Side-chain swaps in an antibody against a Flavobacterium TonB C-terminal domain-containing protein

The target was a TonB C-terminal domain-containing protein from Flavobacterium: MKIIYTVLFCCVTLFVKAQETNQPTEIIESTYSLASLEEKPEFPGGISEFYKYIGQNFKAPKDKKFPGGRVIVSFVIEKDGSVTEVKILKDCGFGTAEEAKRVLLNCPKWKPATQKNVPVRCQFGLPIALAAN

The starting antibody Fv, numbered sequentially along its heavy (H:) and light (L:) chains, was: VH: QVQLVESGGGLVQPGRSLRLSCAASGFTLGIHVMHWVRQVPGKGLEWVSGILQIRNKKVYADFVKGRFTIARDNAKNSLFLQMNSLRAEDTALYYCAKDPDFGYQFHYAMDVWGQGTTVTVSS VL: AIQMTQSPSSLSASVGDRVTITCRTSQTIKDDLNWYQQKPGKAPKLLIYDSKNLQSGVPSRFSGSGYGTDFTLTISSLQPEDFATYFCQQEKDVSLAFGQGTKVEIK

Predicted structure:
């Protein structure tokens, strides 16, 4: 009697504690600034190859009225090296912001940033200077 | 240590040519937007020319179009300004300047300047 | 091209004074305006970018404001090292333009 009661009480107590555990806390992934990183992200072949990729794939406006300008883009390089969360910080019109998004969302995967040898998400800023037609 | 050093200035007669050089150290010049800016002594700054990252596109102020050519040589980590058909009004101190590093600064401004090289065009 | 007009062309001030310099543009440039300081015999130095953002290593007595066509550089308490010429510069397009400069002198 006494032994059976003690065993049942321990099982109920463990079961109740397990059920009182809250559901998993949603993990919000941190995004590192480039300046805070031990190992920065790298485009395959380096940053010069990234600008070459942009030059080969960016369709400049054909409108003769395009005065040129600067598009400033922010994006995230994910832990797997993919580019996401493309935001236009400065737009010079003529469809250049939309074209910048298209080119960046389709770029090859980067070597991701690491912090203490762990891949992390990294925010990256890219100024794109475009000449007038 | 990021540095720009201009050279090639001097005294020349109107109608002659000069080639200015700008040697970069501490960074890779070929992946930045680079500029030439001039200043008449005691006067304001005047943008002359730029070379962009995308396709090395070259841009010029109207007052130098057809006379000046900007170029760079990545093997020498150097920027150049070929100045032809020089005029007295081209007399100035010529600076080269660099736009900010990409990646963590989200602005355009000339954050690194050389000390300049003087061009005097006079008979 | 975008025309840049600074005011005043020069001013005289004492150490500790509050100094205000303005820059006006011929068309809207939103916040795409930079400020440079140039001391005699030296290259220009970037102070303020995008109208109001302080460049790294620049003292907090410098501040910038403005949007559209009217911009202001303020030095809250002028120091001896602040006697220089100040230039505004638009960054809206790759064909850059500078203001004519404002010389700040000791008086």
């Amino acid at each position: 009697m006494k032994i059976i009661y003690t065993v049942l009480f321990c099982c109920v107590t463990l079961f109740v504690k397990a059920q009182e555990t809250n559901q998993p806390t949603e993990i919000i992934e941190s995004t590192y600034s480039l300046a805070s990183l031990e190992e920065k992200p790298e485009f395959p072949g380096g940053i010069s190859e990234f600008y070459k990729y942009i030059g080969q794939n960016f369709k400049a406006p054909k409108d003769k009225k395009f005065p040129g300008g600067r598009v400033i883009v922010s994006f995230v390089i994910e832990k797997d090296g993919s580019v996401t969360e493309v935001k236009i910080l400065k737009d010079c019109g003529f469809g250049t912001a939309e074209e910048a998004k298209r080119v960046l969302l389709n770029c090859p995967k980067w070597k991701p940033a690491t912090q203490k040898n762990v891949p992390v998400r990294c925010q990256f800023g890219l100024p794109i200077a475009l000449a007038a037609n | 240590q990021v540095q720009l050093v201009e050279s090639g200035g001097g005294l020349v007669q109107p109608g002659r040519s000069l080639r200015l050089s700008c040697a970069a150290s501490g960074f890779t010049l070929g992946i930045h937007v680079m500029h030439w800016v001039r200043q008449v002594p005691g006067k304001g700054l005047e943008w002359v020319s730029g070379i962009l990252q995308i396709r090395n596109k070259k841009v010029y102020a109207d007052f130098v179009k057809g006379r000046f050519t900007i170029a760079r040589d990545n093997a020498k980590n150097s920027l150049f300004l070929q100045m032809n058909s020089l005029r007295a009004e081209d007399t100035a101190l010529y600076y080269c300047a660099k736009d900010p590093d990409f990646g963590y600064q989200f602005h355009y401004a000339m954050d690194v300047w050389g000390q300049g090289t003087t061009v005097t065009v006079s008979s | 091209a975008i025309q840049m007009t600074q005011s005043p062309s020069s001013l005289s001030a004492s150490v500790g004074d509050r100094v205000t310099i303005t820059c006006r543009t011929s068309q809207t440039i939103k916040d795409d305006l930079n400020w440079y300081q140039q001391k005699p015999g030296k290259a220009p130095k970037l102070l303020i970018y995008d109208s109001k953002n302080l460049q790294s290593g620049v003292p907090s007595r410098f501040s910038g404001s403005g949007y559209g066509t009217d911009f202001t550089l303020t030095i809250s308490s002028l120091q001896p090292e602040d006697f220089a010429t100040y230039f505004c510069q638009q960054e809206k397009d790759v064909s850059l333009a500078f203001g004519q400069g404002t010389k700040v002198e000791i008086k």

All structures and changes in binding described here were computed, not measured.

The first step was H:D99E in CDR-H3, where the aspartate had no steady contact with the target (whose residues carry no prefix). The swap was predicted to improve binding and became the reference, the design to beat. Glutamate formed a salt bridge with target R70, probably because its extra methylene brought the charge within reach. The gain came despite the loss of a hydrogen bond from H:Y108 to the I128 backbone and of the L:E91 salt bridge with K90.

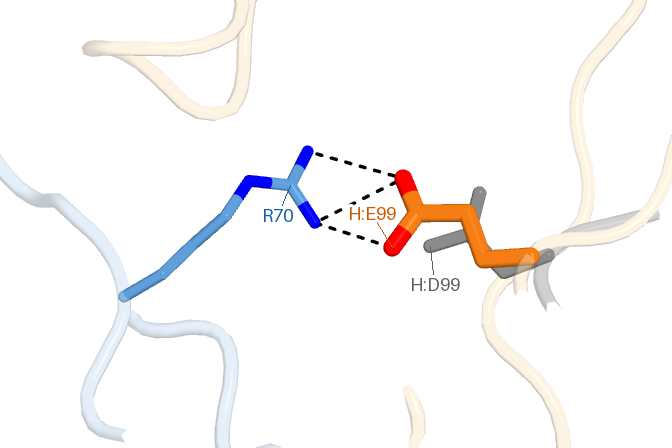
H:D99E beside target R70, with the old side chain gray, the new one orange and the target blue. Throughout, dashed lines are the polar contacts of just the one model drawn; only those that persist from model to model count as bonds in the text.

Next came L:D50E in CDR-L2, where aspartate made a salt bridge with K90. Predicted binding stayed about the same, and the swap was dropped. Glutamate kept the bridge, so extra length apparently added nothing here.

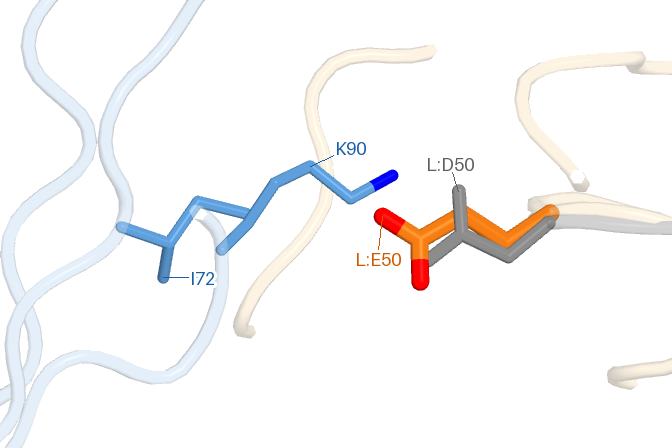
L:D50E with target I72 and K90.

H:F102A removed a CDR-H3 ring that lay against helix residues I47 and Y51 and strand residue F124. This was predicted to improve binding, and the reference now included it. Alanine still touched Y51 and F124, while H:F106 gained contact with S74. The ring may have been too bulky for the loop to settle well.

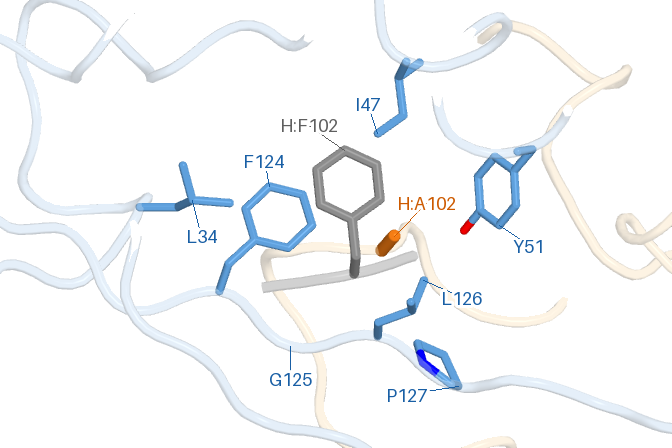
H:F102A among target L34, I47, Y51, F124 and neighbors.

In CDR-H2, H:R55K replaced an arginine that rested on G55 and hydrogen-bonded to its backbone. With no clear change predicted, arginine stayed. Lysine still touched G55 but lacked the hydrogen bond, suggesting that the bond contributed little.

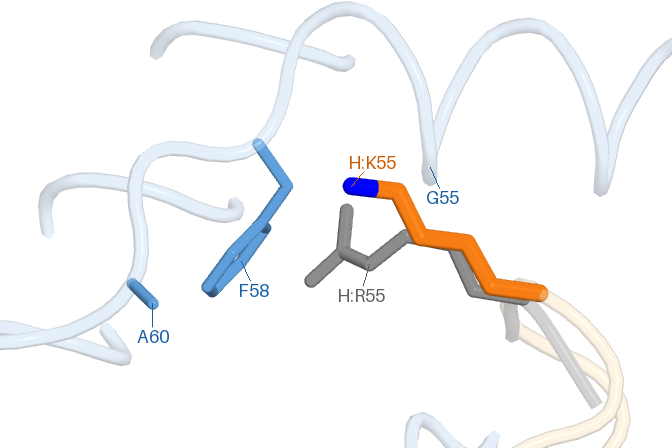
H:R55K with target G55, F58 and A60.

L:D31I exchanged a CDR-L1 aspartate, paired with K90 in the reference, for a nonpolar residue. Binding was predicted to be much as before, and the swap was set aside. Isoleucine found no steady contact. L:D32 and L:D50 also paired with K90, which probably made this bridge dispensable.

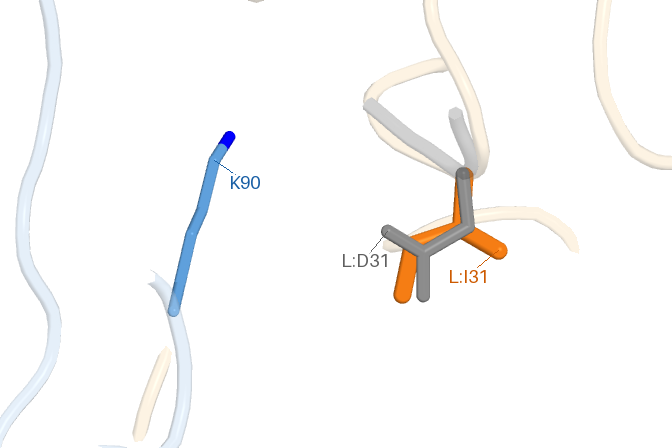
L:D31I near target K90.

H:E99Q put an amide in place of the carboxylate that bridged to R70. The step was predicted to impair binding, so glutamate remained. Glutamine made no steady contact, and H:I31 lost touch with I47. New backbone hydrogen bonds, from H:A102 to Y51 and L:D93 to R70, did not compensate. Since the two side chains are similar in size, the lost charge was the likely cause.

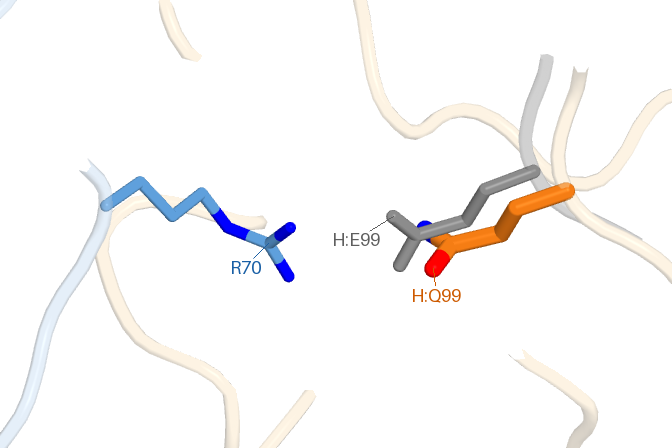
H:E99Q beside target R70.

H:G103L added a side chain to a CDR-H3 glycine whose backbone hydrogen-bonded to that of strand residue G125. The swap was predicted to impair binding and was discarded. Leucine touched F124, but the hydrogen bond disappeared, as did the contacts of H:A102 with Y51 and F124. Glycine probably allowed a close approach between backbones that leucine obstructed.

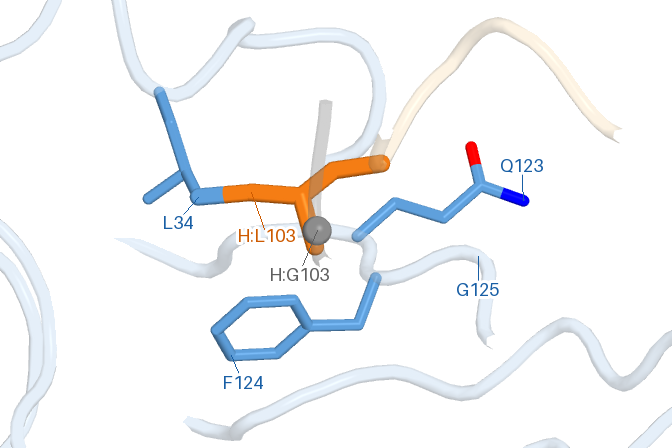
H:G103L with target L34, Q123, F124 and G125.

H:R55F tested a ring in place of the arginine bonded to the G55 backbone. Predicted binding held about level, leaving the reference unchanged. Phenylalanine lay against G55, F58, A60 and L130, while H:Y108 lost contact with P127. Nonpolar packing may have replaced what arginine offered without exceeding it.

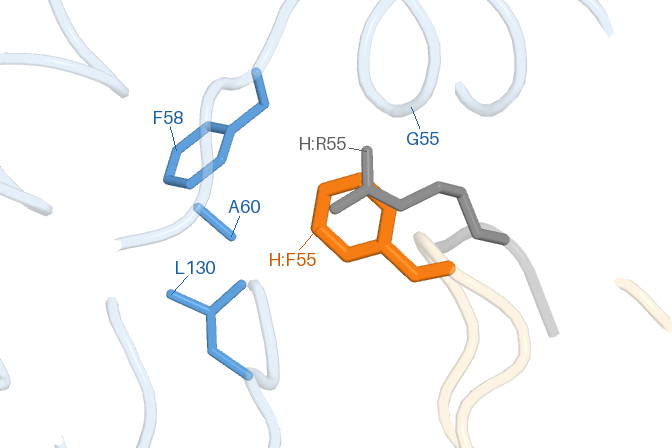
H:R55F with target G55, F58, A60 and L130.

H:E99W replaced the glutamate paired with R70 by a large aromatic residue. No clear gain or loss was predicted, and glutamate was retained. Tryptophan packed against R70, P127 and A129, and L:D32 formed its own salt bridge with R70, although H:A102 lost its contacts with Y51 and F124. The new interactions plausibly covered for the missing charge in a way that glutamine had not.

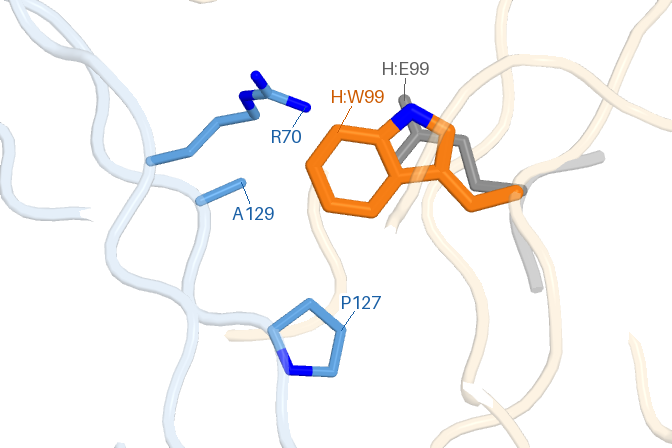
H:E99W with target R70, P127 and A129.

In CDR-H1, H:I31T altered an isoleucine lying on helix residues I47, S48 and Y51. The smaller, more polar residue was predicted to improve binding and entered the reference. Threonine touched the same residues, while H:A102 lost contact with Y51. A hydroxyl might suit the partly polar surface near S48, but the contacts did not explain the gain.

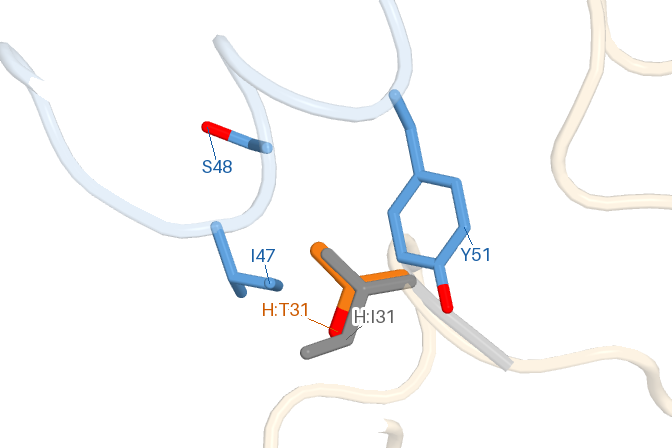
H:I31T against target I47, S48 and Y51.

L:D93T changed a CDR-L3 aspartate that only grazed P67, G68 and R70. It made little difference to predicted binding and was not kept. Threonine merely brushed R70, consistent with a position at the rim of the interface.

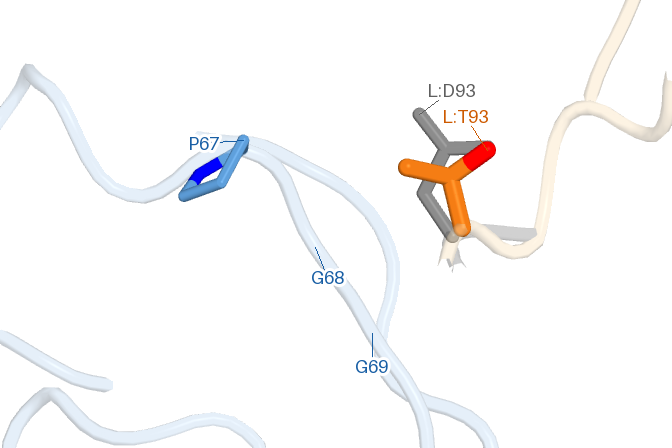
L:D93T near target P67, G68 and G69.

L:D93S replaced the same lightly touching aspartate with serine. The prediction was again essentially unchanged, and aspartate stayed. Serine also just skimmed R70, so a smaller polar group seemed to offer no advantage.

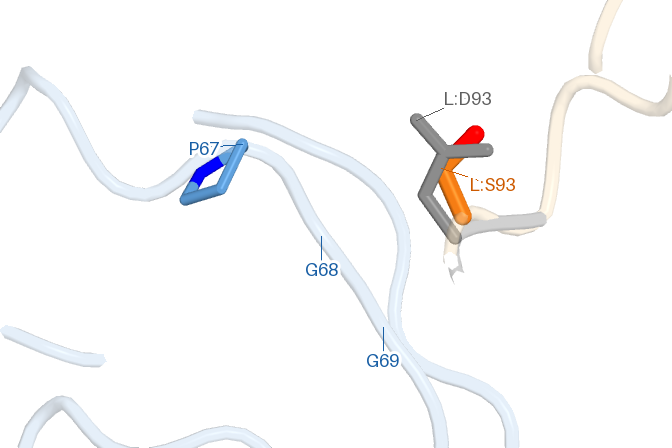
L:D93S near target P67, G68 and G69.

Next door, L:V94M lengthened a side chain that packed against R70 and A129. Binding was predicted to be comparable, so valine remained. Methionine touched G68 and R70, and H:V59 gained contact with A131. The packing appeared to have shifted without becoming better.

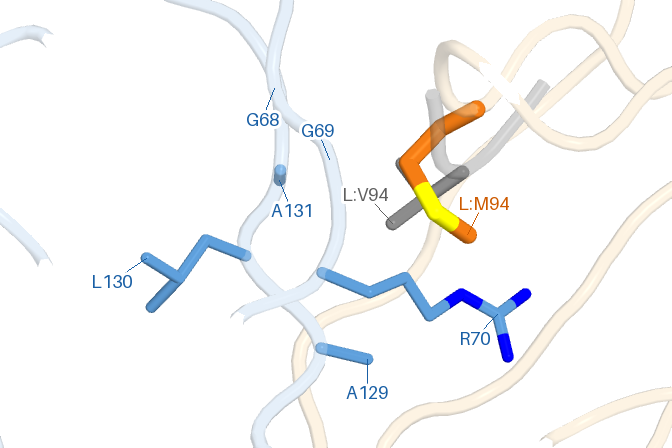
L:V94M with target G68, R70, A129 and neighbors.

H:Y108A stripped away a CDR-H3 ring that lay on strand residues R70 and I72. Predicted binding hardly moved, and the swap was not adopted. Alanine touched R70 and P127, suggesting that a small residue could serve about as well as the ring.

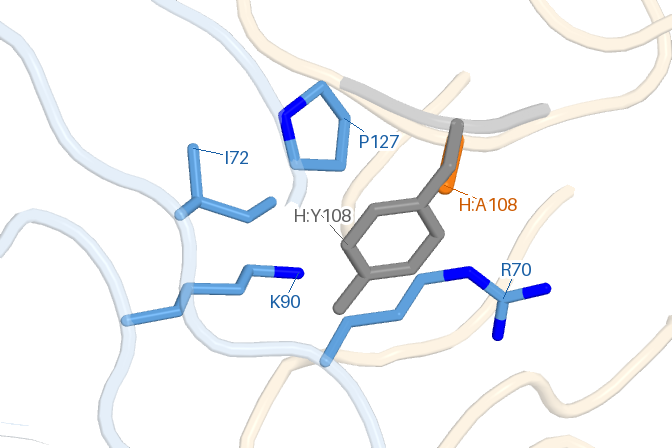
H:Y108A with target R70, I72, K90 and P127.

H:Y104M replaced another CDR-H3 tyrosine, which contacted L34, A35 and K40. The result was a similar prediction, and tyrosine was kept. Methionine preserved the packing on L34 and A35 but not K40, so a flexible nonpolar chain seemed sufficient for this helical patch.

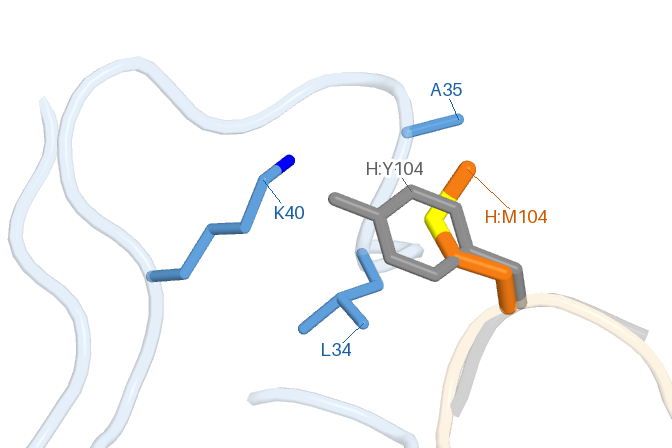
H:Y104M with target L34, A35 and K40.

L:D93Q put a longer, neutral residue where aspartate grazed P67, G68 and R70. Binding was predicted neither to improve nor to weaken appreciably, and the reference stood. Glutamine made only slight contact with R70, its added reach apparently finding nothing useful.

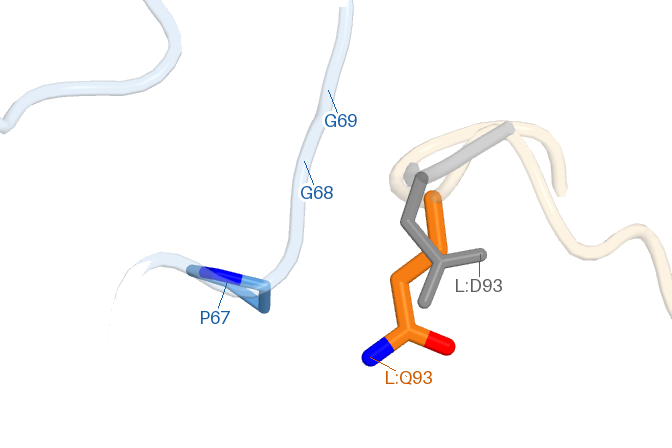
L:D93Q near target P67, G68 and G69.

L:D50W exchanged an aspartate bridged to K90 for tryptophan. This left predicted binding about level and was not carried forward. The indole packed against I72 and K90, while L:V94 lost contact with A129. Packing probably offset the lost bridge, with other acidic residues still near the lysine.

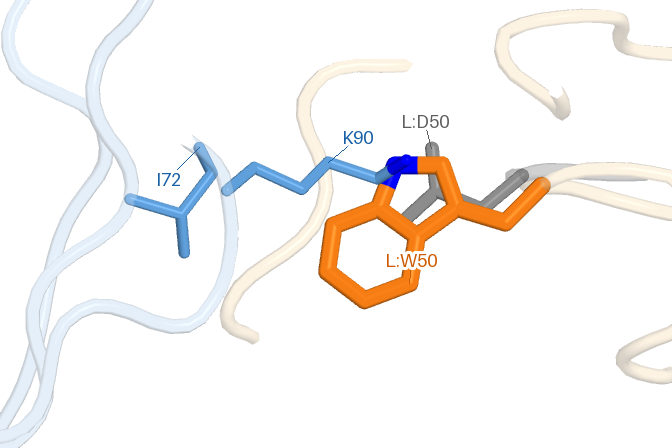
L:D50W with target I72 and K90.

The best design carried H:D99E, H:F102A and H:I31T. Together these swaps were predicted to improve binding greatly over the start, and the modelled interface was a confident one.

Its sequence was: VH: QVQLVESGGGLVQPGRSLRLSCAASGFTLGTHVMHWVRQVPGKGLEWVSGILQIRNKKVYADFVKGRFTIARDNAKNSLFLQMNSLRAEDTALYYCAKEPDAGYQFHYAMDVWGQGTTVTVSS VL: AIQMTQSPSSLSASVGDRVTITCRTSQTIKDDLNWYQQKPGKAPKLLIYDSKNLQSGVPSRFSGSGYGTDFTLTISSLQPEDFATYFCQQEKDVSLAFGQGTKVEIK

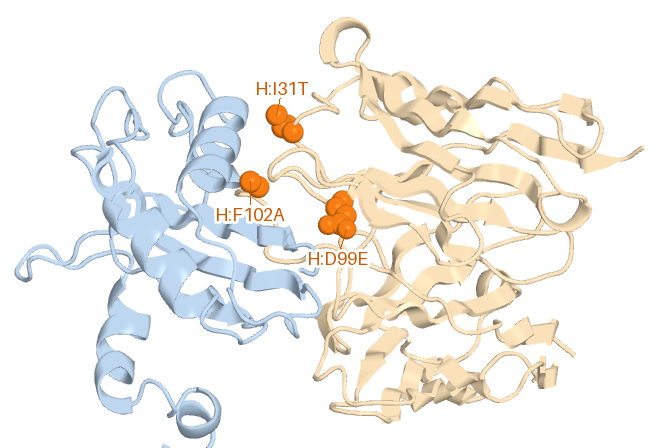
The final complex, with the target pale blue, the binder pale orange and side chains that differ from the start shown as orange spheres.

The predictions favored a binder whose CDR-H3 lay close to the target strand at F124 and G125, with glycine at H:103 for backbone pairing and alanine preferred to phenylalanine at H:102. Opposite R70, they favored glutamate at H:99, with tryptophan about equal. On the helix bearing I47, S48 and Y51, threonine was preferred to isoleucine at H:31. Other modelled contacts were never tested by a swap, including H:Q53 and H:I54 on Y51, H:L52 on A129 to A131, and H:F106 on L89 and Q123 to G125.

Acidic light-chain residues surrounded K90, although the bridge from either L:31 or L:50 could be given up singly at little predicted cost. H:55, H:104, H:108, L:93 and L:94 tolerated the alternatives tried without clear gain. The choices to avoid, according to the predictions, were bulk at H:102 or H:103 and a residue at H:99, such as aspartate or glutamine, that neither paired with R70 nor packed against it.